Side-chain choices for an antibody Fv against a ParE-like toxin domain

This site on a bacterial ParE-like toxin domain-containing protein mixes aromatic and aliphatic side chains with acidic and basic ones, across helices and neighbouring strands. A binder has to cover the greasy patches while leaving the charges either paired or in water.

Target sequence: MNHFTISEFWFHYQQLPKDIRNLADKNFELLRSNPCHPSVRLKKVGNFWSARIGLLYRALAKERAEGLVWFWIGSHHHYDEIIESKE

Starting Fv: VH: EVQLVESGGGLVQPGGSLRLSCAASGFTFDLSSMNWVRQAPGKGLEWVGQIGPKIVDYTTHYAESVKGRFTISRDDSKNSLYLQMNSLKTEDTAVYYCARLDFTGGRVSVYWGQGTTVTVSS VL: DIVMTQTPLSLSVTPGQPASISCKSSQSLGTPFRSGLFNWVLQKPGQSPQRLIYEVSNRYSGVPDRFSGSGSGTDFTLKISRVEAEDVGVYYCMQGIIGFTFGQGTKLEIK

A model of the two together, with the target as the first chain:
């Protein structure tokens, strides 16, 4: 399974605390080598895919024919708002 | 094949306004982040701004030099990207490129239009 | 913001000789996942920019194998093993992590 980002993901990424950016980097490296790794916990949620970034942060992707396209990363609180607004 | 065709450039006085358009084809426009990049005469490339797809609520980002004066919009039903430029300055004189930038994980789709020229001069 | 600094800004090369262009970022581009947002583009005289190298080291389709990219962290290099006349133009590095930023450009000319 291939993983892509759109540049909007990176605008959200730059708003994260430094330690969370470092953890995100680590977890996204693991996505490429071991997507089932417990720290990543990649799962499908409605029409999205979700990955964990520590206890309080999440990342979201949408599935395309070529793989998963990551469009957002942020706090668990904001994640709940996005999941509710999905189409 | 991906095609990006800019239009709407021209000569305008300082303080004036201009609207640029970009017609897109050959890719899934409504899933793409779209960008404007400019190049002043004899100078390098400068990113102007970006508009995201519907899934991120068409969120926009702008370079500091244009914030508050330029507005990026899109119409997914027409596969079209727009740049509304207000309060134009002589420093805004440039060729303006429409660019699709999809990232990474083994493929980067970077496509550029041919550009449209904006001249801001008294 | 991430500042991209290219050296040299101008390069004059005899055909058949190698060329090397350096690009330094003001912040580490980090792990291989993040460095995938590092690209090289070429703008030939009178043309719009065109894609050259993606993900630091991968050539786009149609790019001759005399072009190679390398680097990590803050330091990236584009090499042309044997410069040809069609290689003239301005080379830009760019990153897409925090907005887009481009290097100043390196103008390649033939002696």
């Amino acid at each position: 399974m291939n993983h892509f980002t759109i540049s909007e993901f990176w605008f959200h990424y730059q708003q994260l605390p430094k330690d969370i950016r470092n953890l995100a980097d680590k977890n996204f490296e693991l996505l490429r080598s071991n997507p089932c790794h417990p720290s990543v916990r990649l799962k499908k949620v409605g029409n999205f895919w979700s990955a964990r970034i520590g206890l309080l942060y999440r990342a979201l992707a949408k599935e395309r024919a070529e793989g998963l396209v990551w469009f957002w990363i942020g706090s668990h609180h904001h994640y709940d708002e996005i999941i509710e607004s999905k189409e | 094949e991906v095609q990006l065709v800019e239009s709407g450039g021209g000569l305008v006085q300082p303080g004036g306004s201009l609207r640029l358009s970009c017609a897109a084809s050959g890719f899934t426009f409504d899933l793409s982040s779209m960008n404007w990049v400019r190049q002043a005469p004899g100078k390098g490339l400068e990113w102007v701004g970006q508009i995201g797809p519907k899934i991120v609520d068409y969120t926009t980002h702008y370079a500091e030099s244009v914030k508050g004066r330029f507005t990026i919009s899109r119409d997914d039903s027409k596969n079209s990207l727009y740049l509304q430029m207000n309060s134009l300055k002589t420093e805004d004189t440039a060729v303006y490129y429409c660019a699709r930038l999809d990232f990474t994980g083994g493929r980067v789709s970077v496509y550029w239009g041919q550009g449209t020229t904006v001249t801001v001069s008294s | 913001d991430i500042v991209m600094t290219q050296t040299p800004l101008s390069l004059s090369v005899t055909p058949g000789q190698p060329a090397s262009i350096s690009c330094k970022s003001s912040q580490s581009l980090g792990t291989p996942f993040r460095s995938g947002l590092f690209n090289w583009v070429l703008q030939k005289p009178g043309q719009s920019p065109q894609r050259l190298i993606y993900e630091v080291s991968n050539r786009y389709s149609g790019v001759p194998d005399r072009f190679s990219g390398s680097g990590s962290g803050t330091d990236f290099t584009l090499k042309i093993s044997r410069v040809e006349a069609e290689d003239v133009g301005v080379y830009y590095c760019m990153q897409g992590i925090i907005g887009f930023t481009f290097g100043q450009g390196t103008k390649l000319e033939i002696k």

All structures and binding effects here are computed rather than measured, and may be mistaken. Numbering is sequential along each chain. Binder residues are marked VH or VL, and unmarked residues belong to the target. Each candidate is built on and compared with the reference, the best design so far.

For the variant with VH Arg107 to Leu and VL Arg34 to His, predicted binding stays about the same. VL His34 keeps the arginine's contact with Trp10 but gives up Tyr13 and the Asp25 salt bridge, while VH Leu107 loses a faint touch on Phe4. The salt bridge may add little, as is common for charge pairs near water.

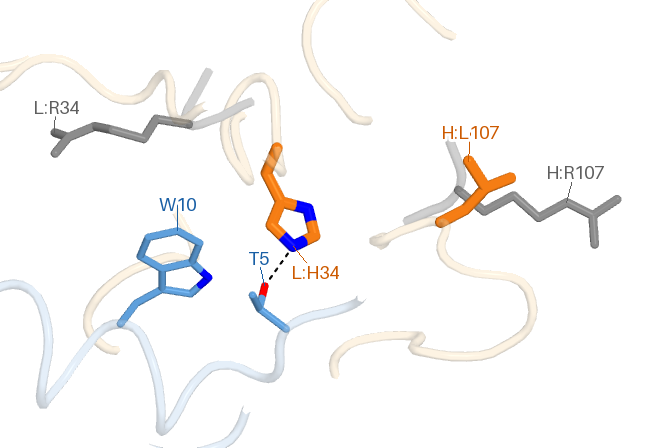
VL Arg34 to His and VH Arg107 to Leu near Thr5 and Trp10, with the old binder laid on the new pose, old side chains gray, new ones orange and target residues blue. Each close-up shows one of several predicted models, with close polar atoms joined by dashes; the discussion ignores those that don't recur across predictions.

Basically, VL Pro32 to Ser with VL Arg34 to Leu leaves modelled binding about where it was. The serine lets go of Glu29, and the leucine retains only Trp10. Nonpolar contact with that indole seems an adequate substitute for the arginine.

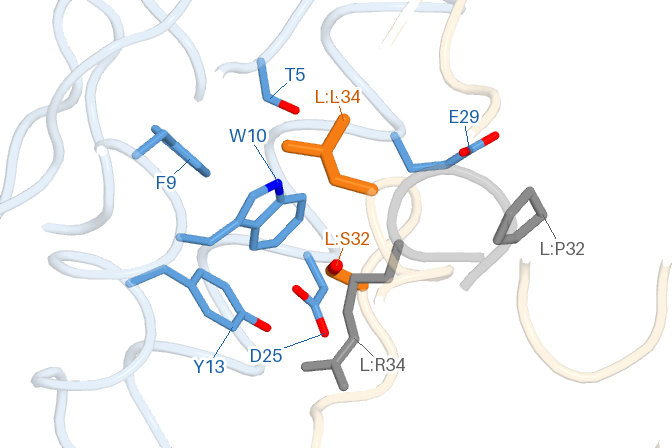
VL Pro32 to Ser and VL Arg34 to Leu, with Trp10, Tyr13, Asp25 and Glu29.

With VH Val56 to Trp and VH Asp102 to Asn introduced, predicted affinity falls sharply. The valine lies against Glu8 and Phe71, and the aspartate has no stable partner. The candidate cannot be placed reliably on the target, so crowding by the large indole is only a guess.

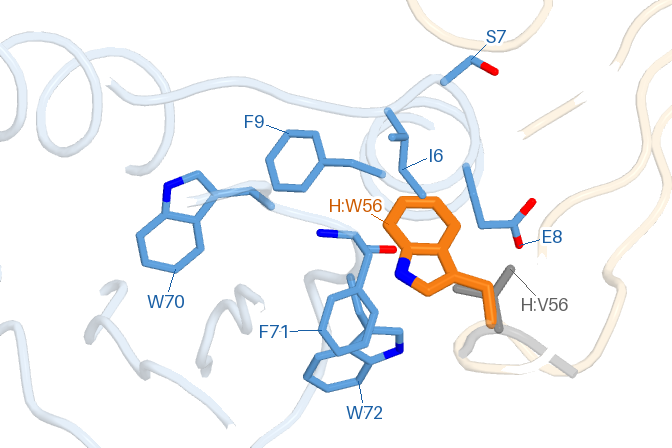
VH Val56 to Trp laid on the earlier pose, near Glu8, Phe71 and Trp72.

For VH Thr59 to Leu with VL Pro32 to Tyr, binding is predicted to deteriorate. The original residues rest on Glu8 and Glu29, respectively. Bulkier groups may fit poorly beside these acids, but the pose is again too uncertain to tell.

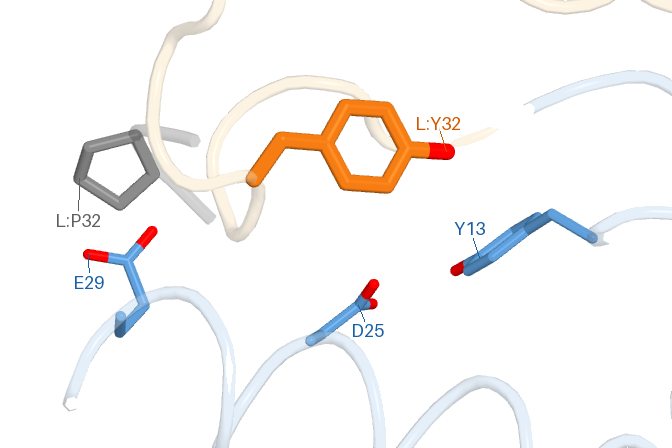
VL Pro32 to Tyr laid on the earlier pose, near Tyr13, Asp25 and Glu29.

In effect, VH Ser33 to Asn with VL Ile97 to Leu moves computed binding neither way. The asparagine sits against Ser7, which the serine only grazes, and the leucine takes over the contact with Trp10. VH Gln50 also reaches Phe11, without evident benefit.

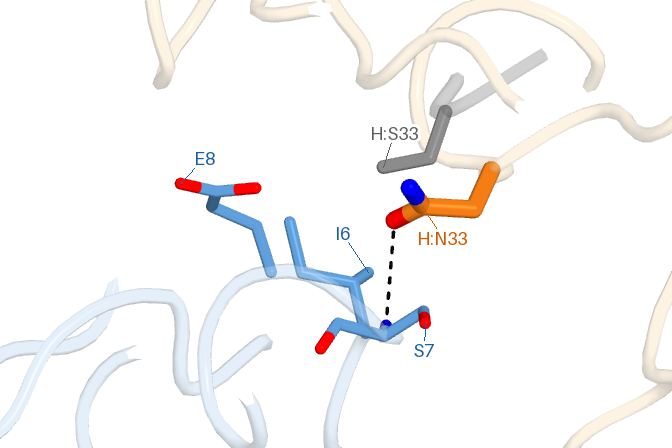
VH Ser33 to Asn beside Ile6, Ser7 and Glu8.

With VL Ile97 to Ala and VL Ile98 to Leu in place, expected affinity holds roughly steady. Even alanine reaches Trp10, while VL Leu98 draws back from Gln14. Neither isoleucine appears essential, and the starting design remains the reference.

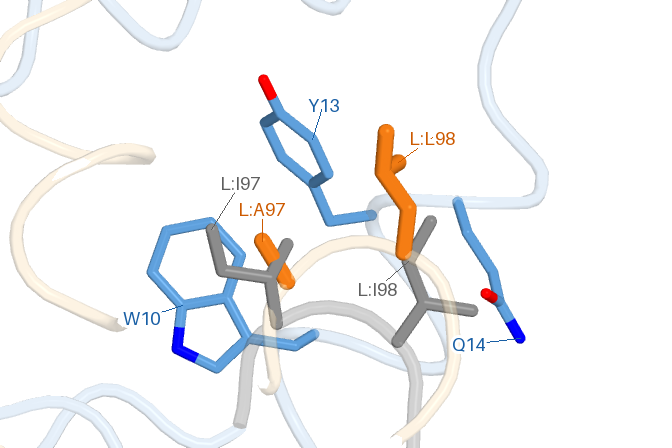
VL Ile97 to Ala and VL Ile98 to Leu, with Trp10, Tyr13 and Gln14.

For VH Lys54 to Glu with VH Thr104 to Glu, modelled binding persists largely unchanged. The lysine has no lasting contact, the threonine merely brushes Phe4, and neither glutamate engages the target. The new charges presumably stay in water.

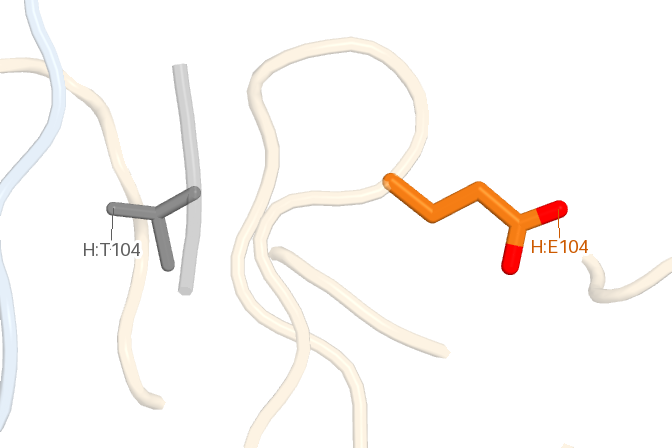
VH Thr104 to Glu, with the old binder laid on the new pose and no target residue close enough to draw.

Together, VH Val56 to Ile and VH Gly106 to Ala push predicted binding downward. Isoleucine meets Glu8 and Phe71 as valine does, and VH position 106 stays off the target, so the contacts do not explain the loss. Either added carbon could strain its loop.

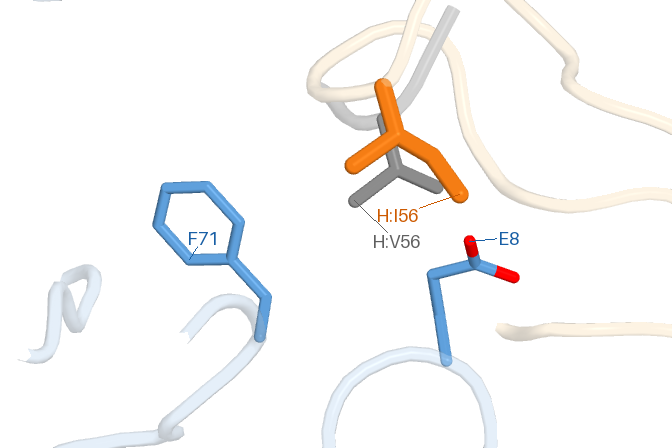
VH Val56 to Ile beside Glu8 and Phe71.

With VH Gly105 to Asp and VL Ile98 to Gly introduced, computed affinity rises greatly, and this candidate becomes the reference. The contacts offer no obvious reason. VH Asp105 loses glancing contacts with His3, Phe4 and Arg32, and VH Phe103 leaves Ile6. VL Gly98 only skims Trp10, Phe11 and Gln14, whereas the isoleucine presses on Gln14. Removing that bulk might let the target helix settle better, but this pair cannot separate the swaps.

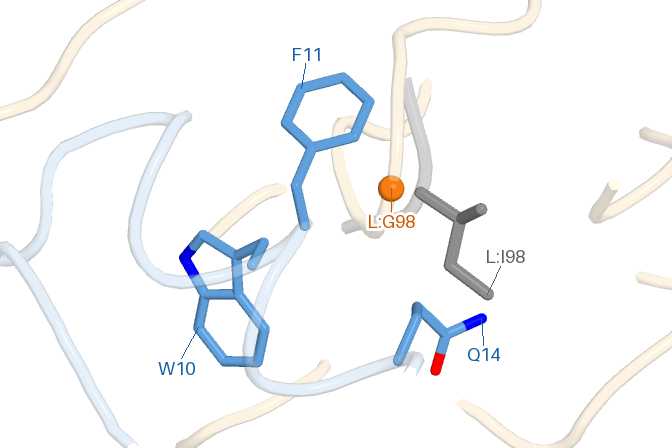
VL Ile98 to Gly, with Trp10, Phe11 and Gln14.

For VH Val56 to Lys with VH Asp102 to Leu, binding is expected to weaken. The lysine keeps Glu8 and Phe71 and adds His12 and Trp72. In the current reference, however, VH Asp102 hydrogen-bonds to the backbone and side chain of Ser7, which leucine trades for contact with Phe4. VH Gln50 loses its Ser7 bond too. Extra packing apparently fails to repay those polar losses.

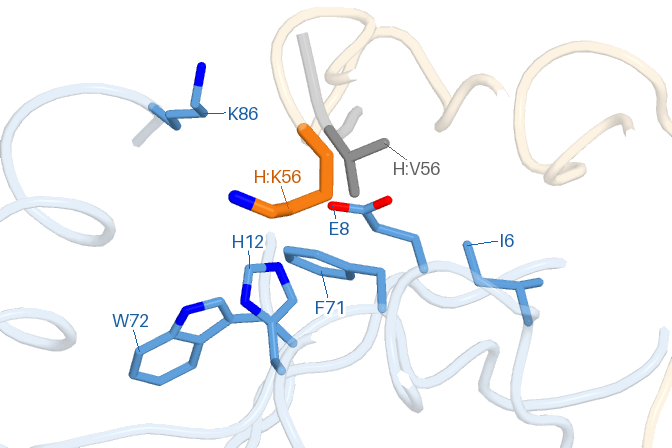
VH Val56 to Lys among Glu8, His12, Phe71 and Trp72.

Basically, VH Asp105 to Gly with VL Leu37 to Phe leaves predicted binding level, so neither is kept. The restored glycine grazes Phe4, and the phenylalanine covers Trp10 as the leucine does. Since the earlier gain survives without VH Asp105, VL Gly98 is its likelier source, unless the new ring compensates.

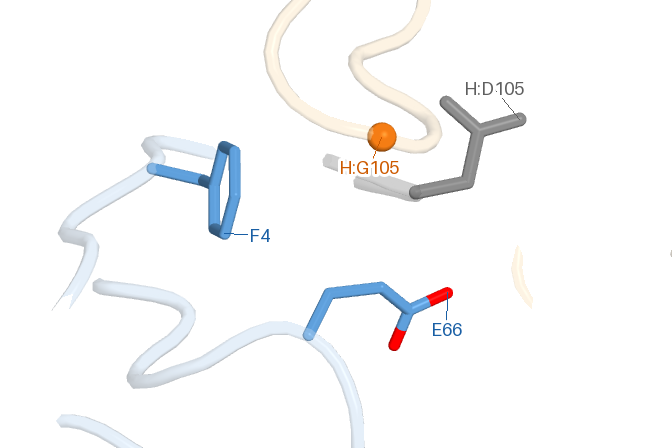
VH Asp105 to Gly near Phe4 and Glu66.

With VL Pro32 to Ser and VL Phe33 to Leu, modelled affinity falls. The phenylalanine spans Thr5, Phe9, Trp10, Tyr13, Asp25 and Phe28, of which leucine retains only Trp10 and Phe28. The serine hydrogen-bonds to Glu29 and is tolerated in an earlier pairing, so an underfilled aromatic pocket is the more plausible cause.

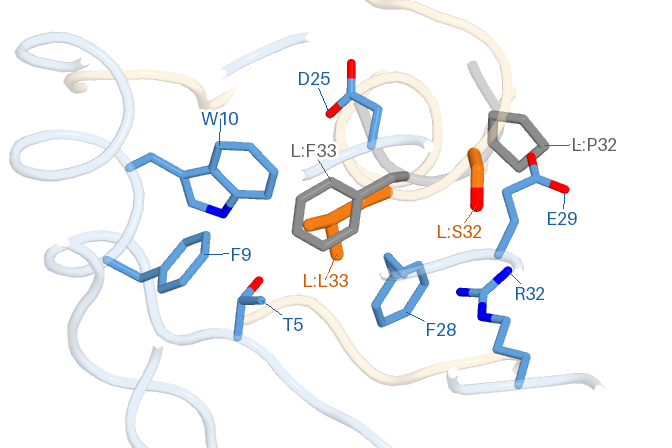
VL Pro32 to Ser and VL Phe33 to Leu, with Phe9, Trp10, Phe28 and Glu29.

For VH Phe103 to Tyr with VH Gly106 to His, binding is predicted to improve, and both enter the reference. Where the phenylalanine hardly reaches Phe4 and Thr5, the tyrosine lies on Phe4, Ile6 and Val69 and hydrogen-bonds to Glu66. Its hydroxyl may anchor the ring over this nonpolar patch. The histidine also firms up contact with Phe4, so either swap could contribute.

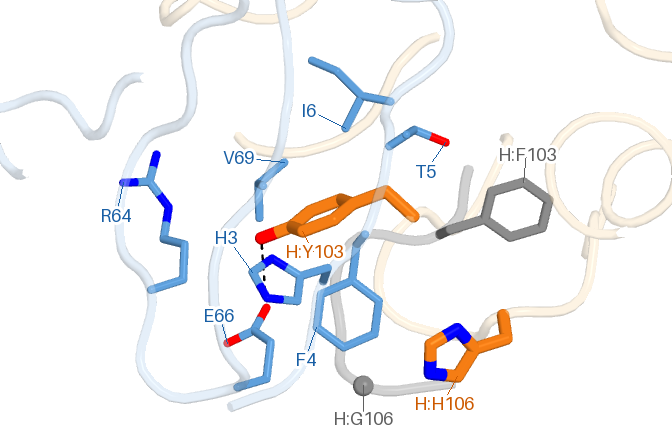
VH Phe103 to Tyr and VH Gly106 to His, with Phe4, Ile6, Glu66 and Val69.

Combined, VL Phe33 to Tyr and VL Leu37 to Val drive computed binding steeply downward. The tyrosine leaves most of the aromatic pocket, touching just Phe28 and Arg32, while the valine still meets Trp10. VH Tyr103 also loses Ile6, Val69 and its Glu66 bond. A hydroxyl that is hard to bury could shift the whole interface, though the shorter valine may share the blame.

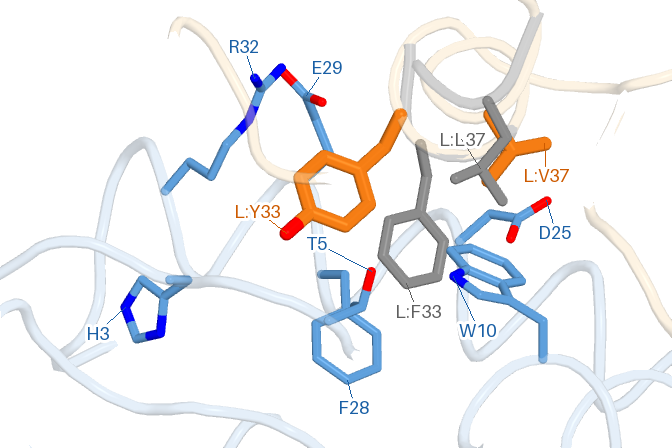
VL Phe33 to Tyr and VL Leu37 to Val, with Trp10, Phe28 and Arg32.

With VH Thr104 to Asp and VL Arg34 to His introduced, predicted affinity drops heavily. The histidine loses the Asn22 bond and the salt bridge but hydrogen-bonds to Tyr13 and Asp25, and it is tolerated earlier. Suspicion falls on the aspartate, which replaces a threonine now resting on Glu66. Repulsion could explain why it withdraws and the VH Tyr103 bond to Glu66 disappears. The glutamate accepted here earlier belongs to a design without either Glu66 contact.

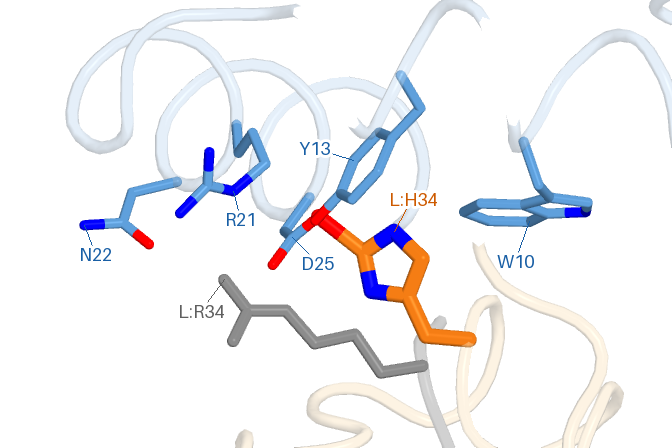
VL Arg34 to His among Trp10, Tyr13, Asn22 and Asp25.

For VH Val56 to Phe with VL Thr31 to Ala, modelled binding deteriorates severely. The ring keeps Ile6 and Phe71 but loses Glu8, while the alanine sits more snugly on Asp25 than the threonine. VH Ile55 parts from Lys62, and the bonds to Glu66 and Asn22 vanish. Such scattered losses suggest that an oversized VH residue 56 displaces the binder.

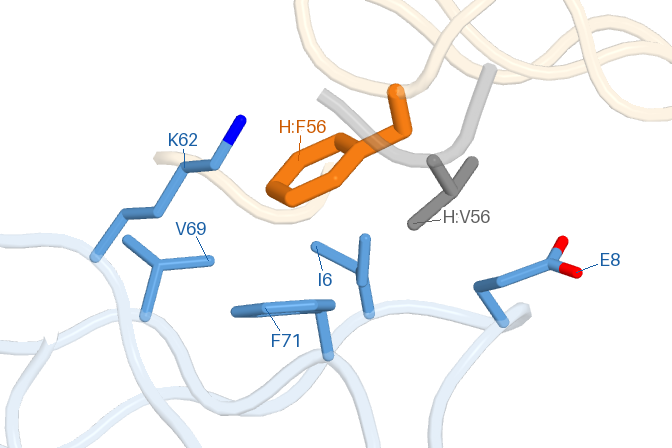
VH Val56 to Phe, with Ile6, Glu8, Lys62 and Phe71.

Together, VH Ser33 to Asp and VH Ile55 to Leu push predicted binding upward, giving a new reference. The aspartate turns a marginal Ser7 contact into a hydrogen bond with its backbone. The leucine extends beyond Lys62 to Arg64, Val69 and Phe71, and its own backbone bonds to Lys62. Branching farther from the backbone may suit this strand surface, though neither swap is tested alone.

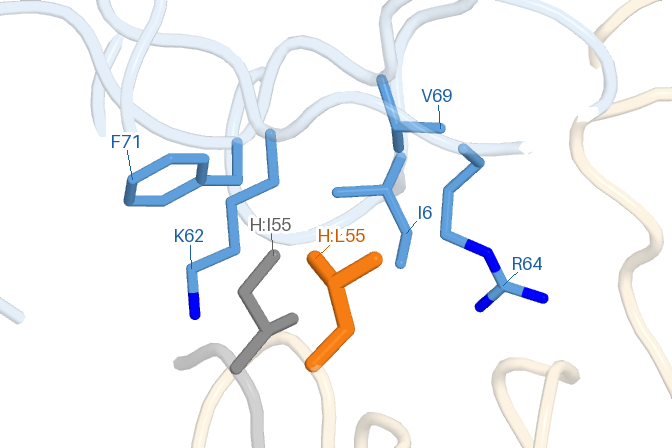
VH Ile55 to Leu, with Lys62, Arg64, Val69 and Phe71.

With VH Leu31 to Glu and VL Arg34 to Leu in place, expected affinity holds about steady, and the reference stands. The glutamate brings a previously idle position near the like charge of Glu66. VL Leu34 replaces the arginine's polar bonds with packing against Trp10, Tyr13 and Asp25. VH Leu55 loses much of its strand contact, perhaps offset by new bonds from its backbone and VH Asp57 to Lys86.

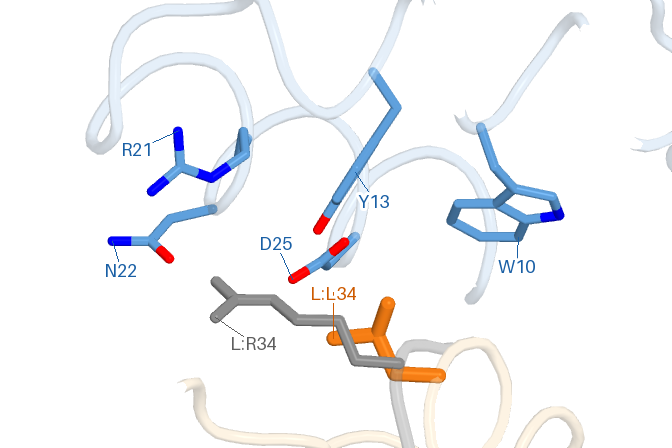
VL Arg34 to Leu among Trp10, Tyr13, Asn22 and Asp25.

The best design carries VH Ser33 to Asp, VH Ile55 to Leu, VH Phe103 to Tyr, VH Gly105 to Asp, VH Gly106 to His and VL Ile98 to Gly. It is predicted to bind far better than the start, with a confidently modelled interface.

Final Fv: VH: EVQLVESGGGLVQPGGSLRLSCAASGFTFDLSDMNWVRQAPGKGLEWVGQIGPKLVDYTTHYAESVKGRFTISRDDSKNSLYLQMNSLKTEDTAVYYCARLDYTDHRVSVYWGQGTTVTVSS VL: DIVMTQTPLSLSVTPGQPASISCKSSQSLGTPFRSGLFNWVLQKPGQSPQRLIYEVSNRYSGVPDRFSGSGSGTDFTLKISRVEAEDVGVYYCMQGIGGFTFGQGTKLEIK

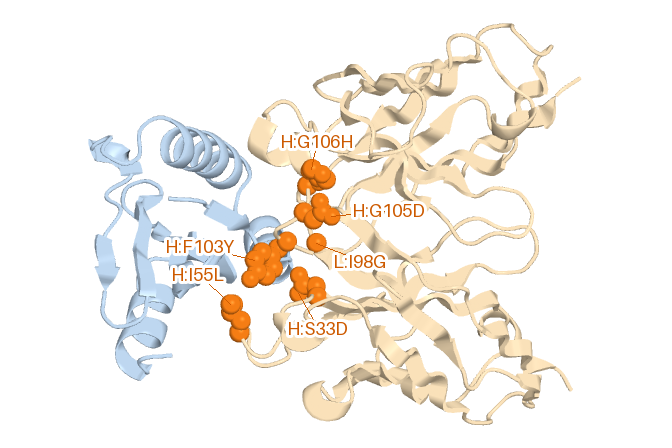
The final complex, with the target pale blue, the binder pale orange and the changed side chains as orange spheres.

On the light chain, the predictions favor phenylalanine at VL 33, filling the pocket around Phe9, Trp10, Tyr13 and Phe28, over leucine or tyrosine. They favor glycine at VL 98 and accept different nonpolar residues against Trp10 at VL 37 and VL 97. VL 34 does not appear to need its salt bridge.

On the heavy chain, they favor tyrosine at VH 103 reaching Glu66, a bond missing from every sharp loss after its arrival, alongside histidine at VH 106 on Phe4. They also favor leucine at VH 55 on the strands, and hydrogen-bonding groups at VH 33, VH 50 and VH 102 around Ser7. Because the swaps come in pairs, each preference is an inference. The clearest things to avoid are an acid at VH 104 when it faces Glu66, and anything larger than valine at VH 56, where every replacement accompanies weaker predicted binding.